# A minibinder against the methyltransferase MAB_0213c

The surface this binder covers is a helical stretch of mixed nonpolar and charged residues, together with neighbouring loops. It belongs to MAB_0213c, a putative S-adenosyl-L-methionine-dependent methyltransferase from Mycobacteriales.

Target sequence: MRTDTDTWDIQTSVGSTALAVAAGRALARHPANGAPIDPYAELFCRAAGGQWSDLVQGKQSDHALSSEDFGRSFANFQAARTAFFDNFFTTTSDTGVRQVVLLASGLDCRAYRLQWPAETEVYELDQPLVQQFKQETLDAHGAAPSAVRHPISVDLRQDWSTILQESGFDPSRPSAWLVEGLLFFLKSSAQDLLLETIDSLAAPGSHIAVEQRDTYPDIEFEMRRAAAADSAEPGGSPLADFLALIYNESRSEAATWLRGRGWAAERIALLDYMNTSGFELPAYSSVGWDTLRYTNMVTAAKR

Starting binder, 72 residues: KYKFSKSFSSLLSLFARFYHRFSEEQLKELLKMLKEARKAKEEGKKEEALKVFQKFGEKVAKSDPEVRKALE

The predicted pose of the binder on its target:
């Protein structure tokens, strides 16, 4: 099936991943008060229509994201991951950082929903079709960013660092970087190049936050990918699509890589963060547990 | 004689949880079965692949009480 380069379609494999994340965020709640983790996420699902609109309205009982195992675990994961990286931006803003870069930003609405200090610049890098859908949806809602927002339509395989600087980014000033939901879709060499490029653009006092995954043992990956594919409808499922798209290969561990470049880095397993911060954990030995136990988050400050 | 009622995906998920307990020979057998199951799926023969995995599960269950308990 050839859909990625012919015409824009938010339901292509790239667009479907972004909408699955948005659906998870739309269902996600803060554990303390039940407030939506991302009040903008539902807008994208409704704008996409069809199953996505039905899902976020509670009208789609046969979707994997509606399930008590995978679906509940995915929503709780989205809540925890979103909260963790929201706190990262609060912390970096408090240090005086005013340049923010969201790589492969997708349907991320932090430029609209976080309270940014005055004159904060937020650069959002993603492919043209994702950027167009995001802009059209938010404009139709009458949304306005709370930061100086710079959407940049780029393929991260291009020289995106030049394009970023031409858009106003100043590498001589501190910046905050987010790499969320990206690295495991890159080959190991592409991951290393991305991190090298960020390091070259990050002045002293800059910060980075990274979502990464441990590599599955090969036999486990084969079994889990086959199990997910067997459970999928002919059009696929979010888990089956995810396991089909990731590169399960040896790669740099981000905290170690960053420390080797002079960053002070900290790493935490997603499930440990969820446990200590009051988020509901997936049941042990569930599909959610088996999927999420490989995820960890890294934050680092460049000296 | 026992027949497991678990689906293909359920069996694979259980094997993914317990593979650390399998012998080197059992792991090699499992890898071969995974390649054959992919081919069988492409040919529309999923039931044959399931039977192969069920037989493997029975074999491992005979040698490992923890696997037997999980498969029941």
């Amino acid at each position: 099936m050839r859909t990625d380069t012919d015409t824009w379609d938010i339901q292509t494999s790239v667009g479907s991943t972004a909408l699955a994340v948005a659906a998870g965020r739309a269902l996600a709640r803060h554990p303390a008060n039940g407030a939506p983790i991302d009040p903008y996420a539902e807008l994208f699902c409704r704008a996409a229509g069809g199953q996505w609109s039905d899902l976020v309205q509670g009208k789609q009982s046969d979707h994997a994201l509606s399930s008590e195992d995978f679906g509940r675990s995915f929503a709780n994961f989205q809540a925890a991951r979103t909260a963790f990286f929201d706190n990262f931006f609060t912390t970096t803003s408090d240090t005086g950082v005013r340049q923010v870069v969201l790589l492969a930003s997708g349907l991320d609405c932090r430029a609209y929903r976080l309270q940014w200090p005055a004159e904060t610049e937020v650069y959002e890098l993603d492919q043209p079709l994702v950027q167009q859908f995001k802009q059209e949806t938010l404009d139709a809602h009458g949304a306005a960013p709370s930061a100086v927002r710079h959407p940049i339509s780029v393929d991260l395989r291009q020289d995106w660092s030049t394009i970023l600087q031409e858009s106003g980014f100043d590498p001589s000033r501190p910046s905050a970087w987010l790499v969320e939901g990206l690295l495991f879709f890159l080959k190991s060499s592409a991951q290393d190049l991305l991190l090298e490029t960020i390091d070259s653009l990050a002045a002293p006092g800059s910060h980075i936050a990274v979502e990464q995954r441990d590599t599955y043992p090969d036999i486990e990956f084969e079994m889990r990918r086959a199990a997910a594919a067997d459970s999928a409808e002919p059009g696929g499922s979010p888990l089956a699509d995810f396991l089909a798209l990731i590169y399960n290969e040896s790669r740099s561990e981000a905290a170690t890589w960053l420390r080797g470049r002079g960053w002070a880095a900290e790493r935490i397993a997603l499930l440990d963060y969820m446990n200590t911060s009051g988020f509901e954990l997936p049941a042990y030995s569930s599909v959610g547990w088996d999927t999420l136990r490989y995820t960890n988050m890294v934050t680092a400050a460049k000296r | 004689k026992y027949k497991f009622s678990k689906s293909f995906s359920s069996l694979l998920s259980l094997f993914a949880r317990f593979y650390h307990r399998f012998s080197e020979e059992q792991l090699k057998e499992l890898l071969k079965m995974l390649k054959e199951a992919r081919k069988a799926k492409e040919e529309g023969k999923k039931e044959e692949a399931l039977k192969v995995f069920q037989k493997f599960g029975e074999k491992v269950a005979k040698s490992d009480p923890e696997v037997r308990k999980a498969l029941e």

All structures and outcomes here come from computation, and none from experiment. Residues numbered above 200 are the target's, and the rest are the binder's. Each variant is built on, and compared with, the baseline, meaning the best design so far.

## The binder's first helix

The variant with Y to F at position 19 will presumably show far weaker predicted binding than the baseline. Y19 lies against target P217, I219, E220 and M223 and hydrogen-bonds to E220, whereas the F19 binder cannot be placed reliably. Phenylalanine lacks only the hydroxyl, which suggests that the hydrogen bond helps anchor the ring. Y19 stays.

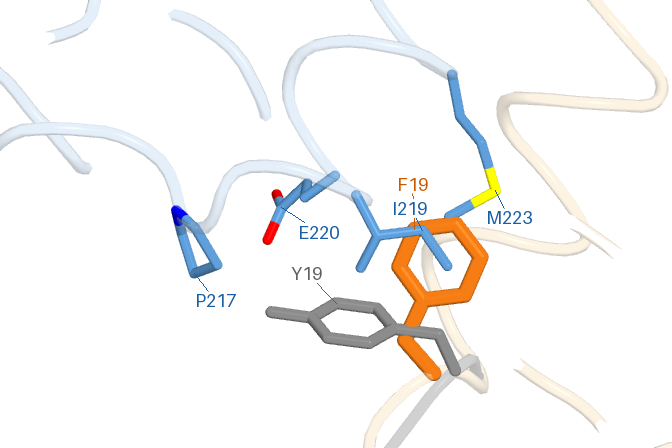
Y to F at position 19, overlaid on the baseline pose, with the old side chain gray, the new one orange and target P217, I219, E220 and M223 blue. Only one of the repeated predictions is pictured each time, with dashes for its possible hydrogen bonds; the text goes by what most predictions agree on, which may be fewer bonds.

Predicted binding strength with F to Y at position 8 and A to I at position 49 seems higher than for the baseline. Either ring at position 8 rests on target D230, and position 49, in the third helix, makes no lasting target contact before or after. Elsewhere, binder L12 gains contact with M223, and binder R38 no longer sits near the like-charged R225. Better packing and less repulsion may explain the gain, though neither swap can be credited alone. Both enter the baseline.

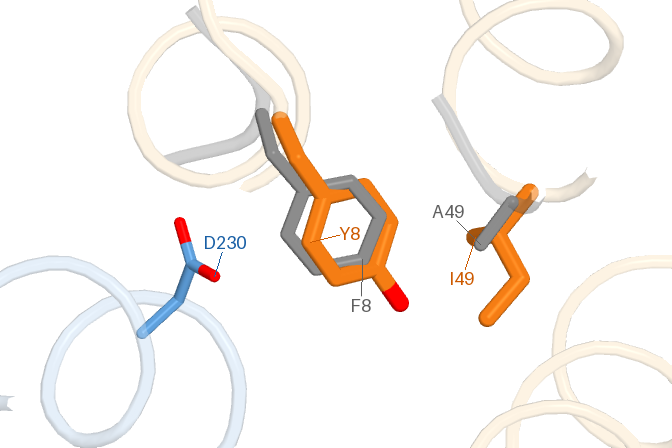
F to Y at position 8 and A to I at position 49, with target D230.

The variant with A to E at position 16 shows reduced binding in the prediction and is dropped. A16 fits against target M223 and R224. Glutamate keeps the M223 contact and forms a salt bridge with R224, but binder S9 loses its packing on A227 and D230. The longer side chain may shift the helix at a cost the charge pair cannot repay.

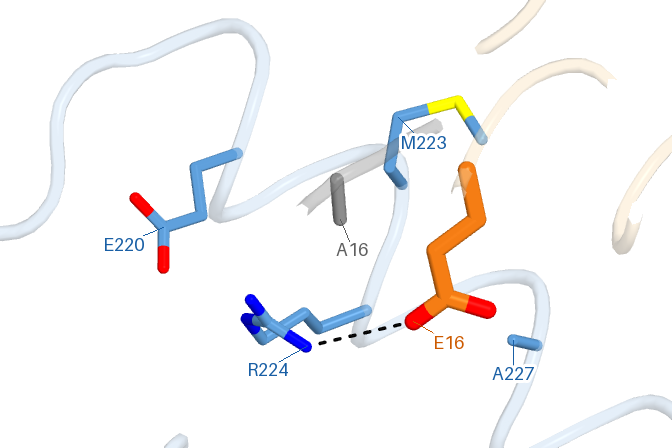
A to E at position 16, with target E220, M223, R224 and A227.

Calculations indicate that L to F at position 12 with A to M at position 16 strongly disfavors complex formation. In the baseline, L12 covers target M223, A226 and A227, a helical turn from A16. With both enlarged, no dependable binding arrangement emerges. Crowding between the helices is plausible, and neither swap is kept.

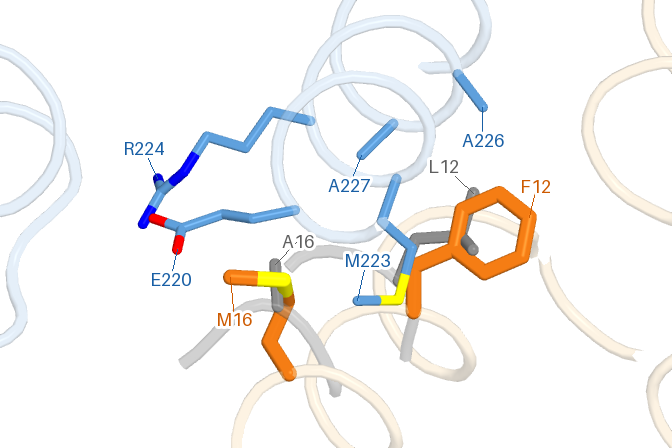
L to F at position 12 and A to M at position 16, with target E220, M223, R224, A226 and A227.

With F to W at position 15 and R to D at position 17, the binder is expected to bind less tightly. Either ring at position 15 only grazes target M223. R17 hydrogen-bonds to the backbone of S285 and pairs with D290, while aspartate gives these up for a salt bridge with R224 and brings negative charge close to D290. The charge reversal seems the likelier cause, although it is not tested alone. The baseline stands.

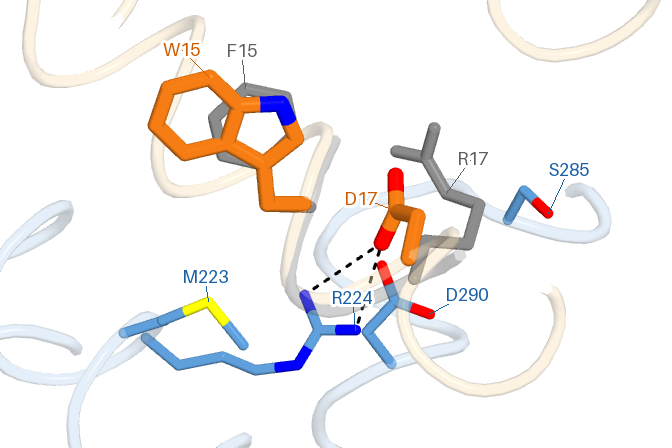
F to W at position 15 and R to D at position 17, with target M223, R224, S285 and D290.

Given L to N at position 12 and A to G at position 16, the model expects greatly diminished binding. The close fit of L12 and A16 around target M223 gives way to an uncertain placement. Asparagine brings a polar amide to a nonpolar patch, and glycine removes a methyl group and tends to loosen helices. Either could be responsible, and both are discarded.

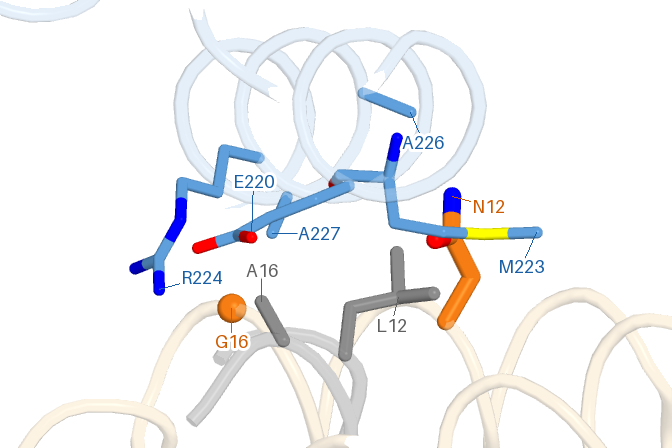
L to N at position 12 and A to G at position 16, with target E220, M223, R224, A226 and A227.

The variant with Y to M at position 8 is predicted to bind more weakly than the baseline. Both side chains lean on target D230, so the contacts do not explain the difference. Y8 is retained.

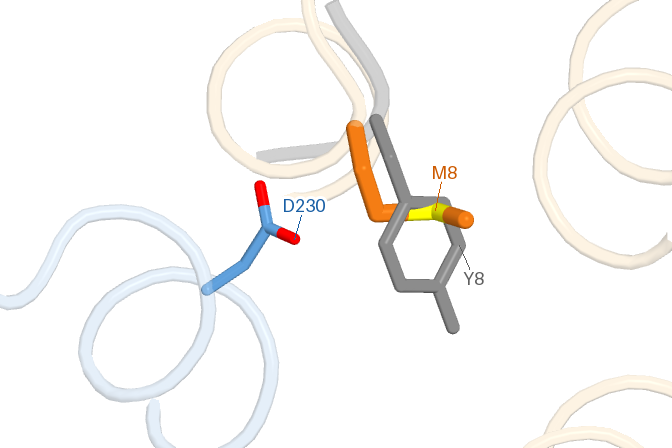
Y to M at position 8, with target D230.

## The two ends of the target's helical stretch

Computed binding strength with L to K at position 31 seems higher than for the baseline. This residue of the binder's second helix touches target I219 before and after, while binder S9 loses a backbone hydrogen bond to D230. These contacts offer no clear reason for the gain, though lysine may pack with its hydrocarbon stem and leave its charge in water. K31 joins the baseline.

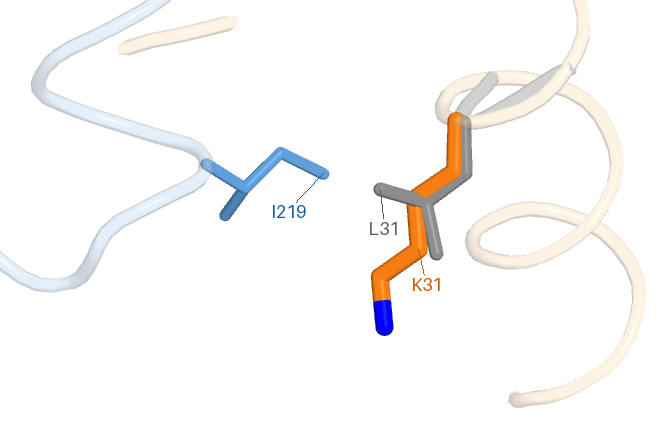
L to K at position 31, with target I219.

The variant with S to L at position 9 and F to L at position 15 shows sharply reduced modelled binding. In the current baseline, S9 sits against target A227 and D230, and F15 now rests on M223. The variant has no trustworthy docked position. Leucine may be too bulky at the first site or a poor substitute for the ring at the second, and neither swap is adopted.

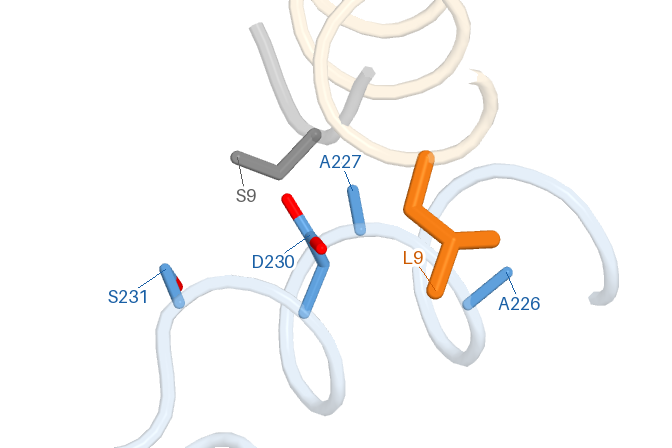
S to L at position 9, with target A226, A227, D230 and S231.

Calculations indicate that Y to F at position 19, repeated on this baseline, again strongly disfavors the complex. Y19 still hydrogen-bonds to target E220, and with phenylalanine the binder again finds no convincing seat. The gains made elsewhere apparently cannot replace the hydroxyl, so tyrosine remains.

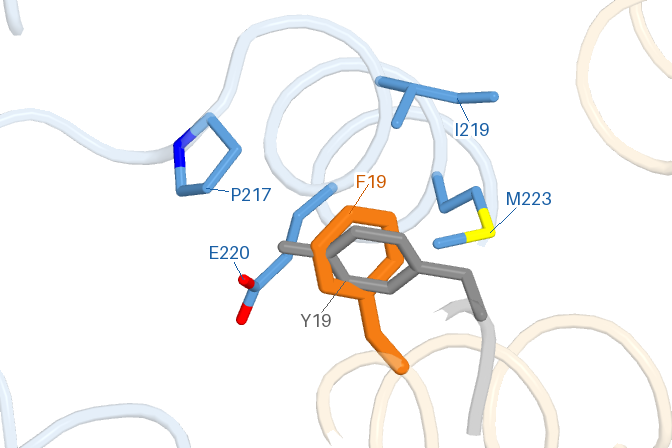
Y to F at position 19, with target P217, I219, E220 and M223.

## The binder's second helix

With R to H at position 38, the binder is expected to bind about as tightly as the baseline. R38 forms a salt bridge with target E222, while histidine makes no persistent contact. Binder S9 regains its backbone hydrogen bond to D230, so the bridge may be either minor or compensated. The baseline keeps R38.

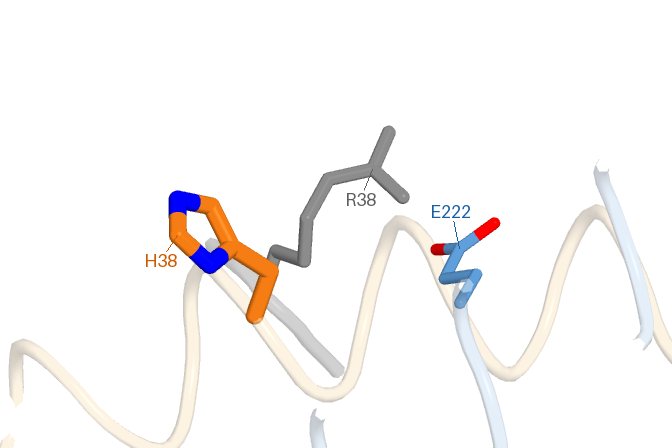
R to H at position 38, with target E222.

Given L to F at position 30 and K to L at position 31, the model expects much poorer binding. L30 lies on target I219 and M223, and K31 on I219, but the variant's position on the target is unresolved. Because an earlier baseline accommodates L31, suspicion falls mainly on the bulk of F30. Neither swap is carried forward.

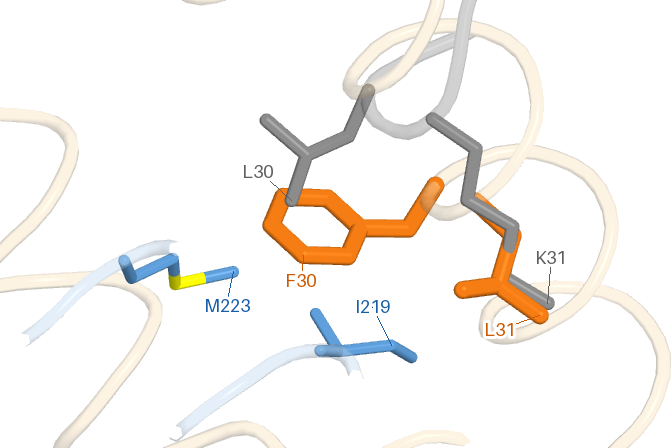
L to F at position 30 and K to L at position 31, with target I219 and M223.

The variant with L to Y at position 34 is predicted to show far weaker binding than the baseline. Tyrosine keeps leucine's contacts with target E222 and M223 and adds I219. However, binder Y19 loses its hydrogen bond to E220 and its packing on M223, and A16 parts from R224. The larger ring seems to displace the first helix, and new contacts from S9 to S231 and H20 to R293 do not make up for it. L34 stays.

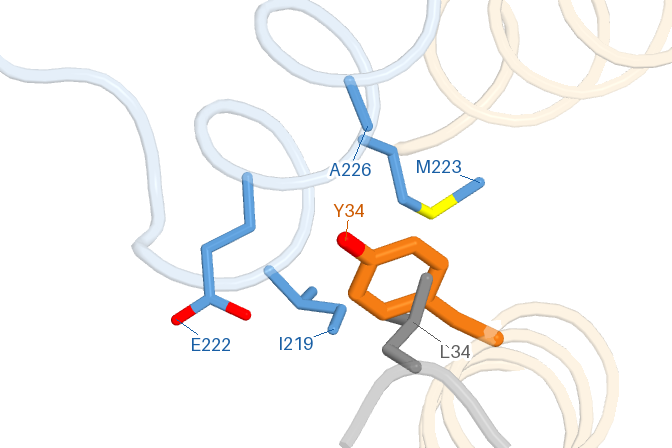
L to Y at position 34, with target I219, E222, M223 and A226.

## Around target M223

Predicted binding strength with L to V at position 30 seems lower than for the baseline. Leucine spans target I219 and M223, whereas valine touches only I219, probably because it is too short. L30 is kept.

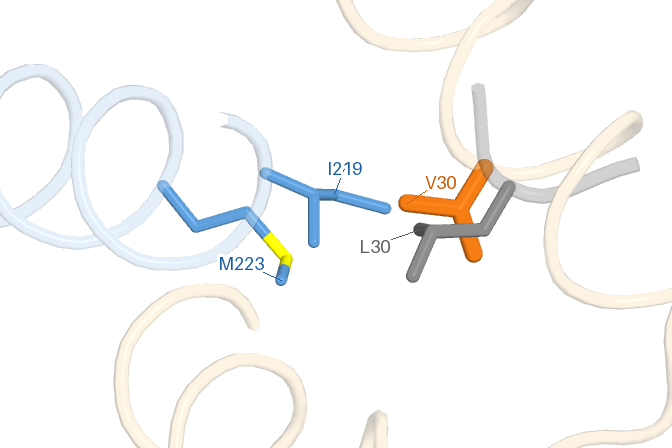
L to V at position 30, with target I219 and M223.

The variant with A to Q at position 16 shows greatly reduced computed binding. A16 nestles against target M223 and R224, with a backbone hydrogen bond to the latter, while glutamine yields no reliable complex. Since charged and neutral replacements both fare poorly, limited space is the likely explanation. A16 remains.

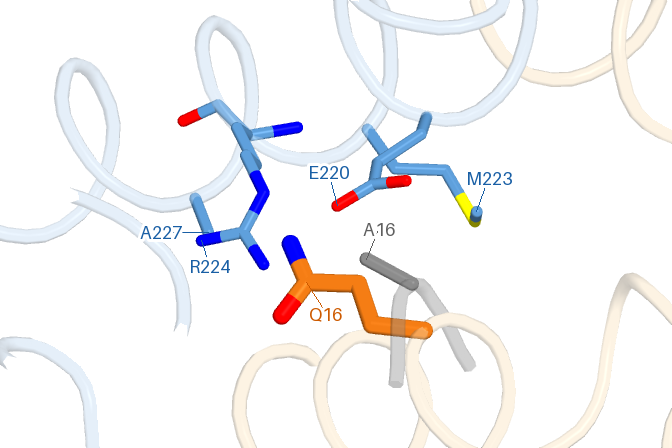
A to Q at position 16, with target E220, M223, R224 and A227.

## The whole interface

The best design carries F to Y at position 8, L to K at position 31 and A to I at position 49. It is predicted to bind far better than the starting binder, through a confidently modelled interface.

Final sequence: KYKFSKSYSSLLSLFARFYHRFSEEQLKELKKMLKEARKAKEEGKKEEILKVFQKFGEKVAKSDPEVRKALE

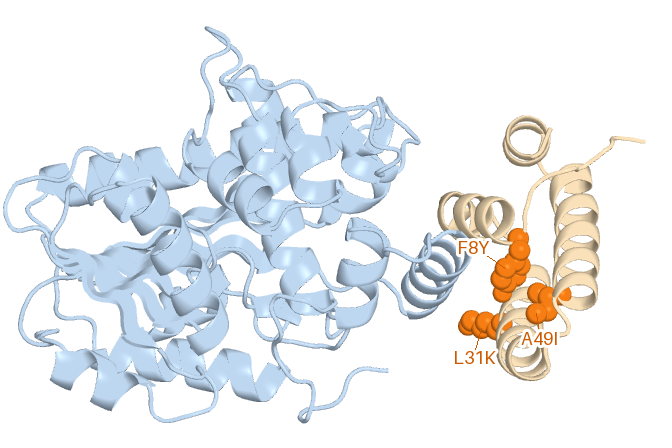
The final complex, with the target pale blue, the binder pale orange and the side chains that differ from the start as orange spheres.

The predictions favor a binder that surrounds target I219 and M223 with closely fitted side chains and secures polar partners nearby. On the first helix, that means tyrosine at 19 to hydrogen-bond with E220, a small alanine at 16, and tyrosine over methionine at 8. Paired swaps give less direct support to a small serine at 9, leucine at 12, phenylalanine at 15, and arginine at 17 facing S285 and D290. On the second helix, they favor leucines at 30 and 34 and lysine at 31, while the salt bridge from 38 appears dispensable.

They disfavor removing the hydroxyl at 19, adding bulk at 16, 30 or 34, shortening the side chain at 30, and probably placing an acid at 17. On this surface, an added contact seems to be worth little if it disturbs the existing fit.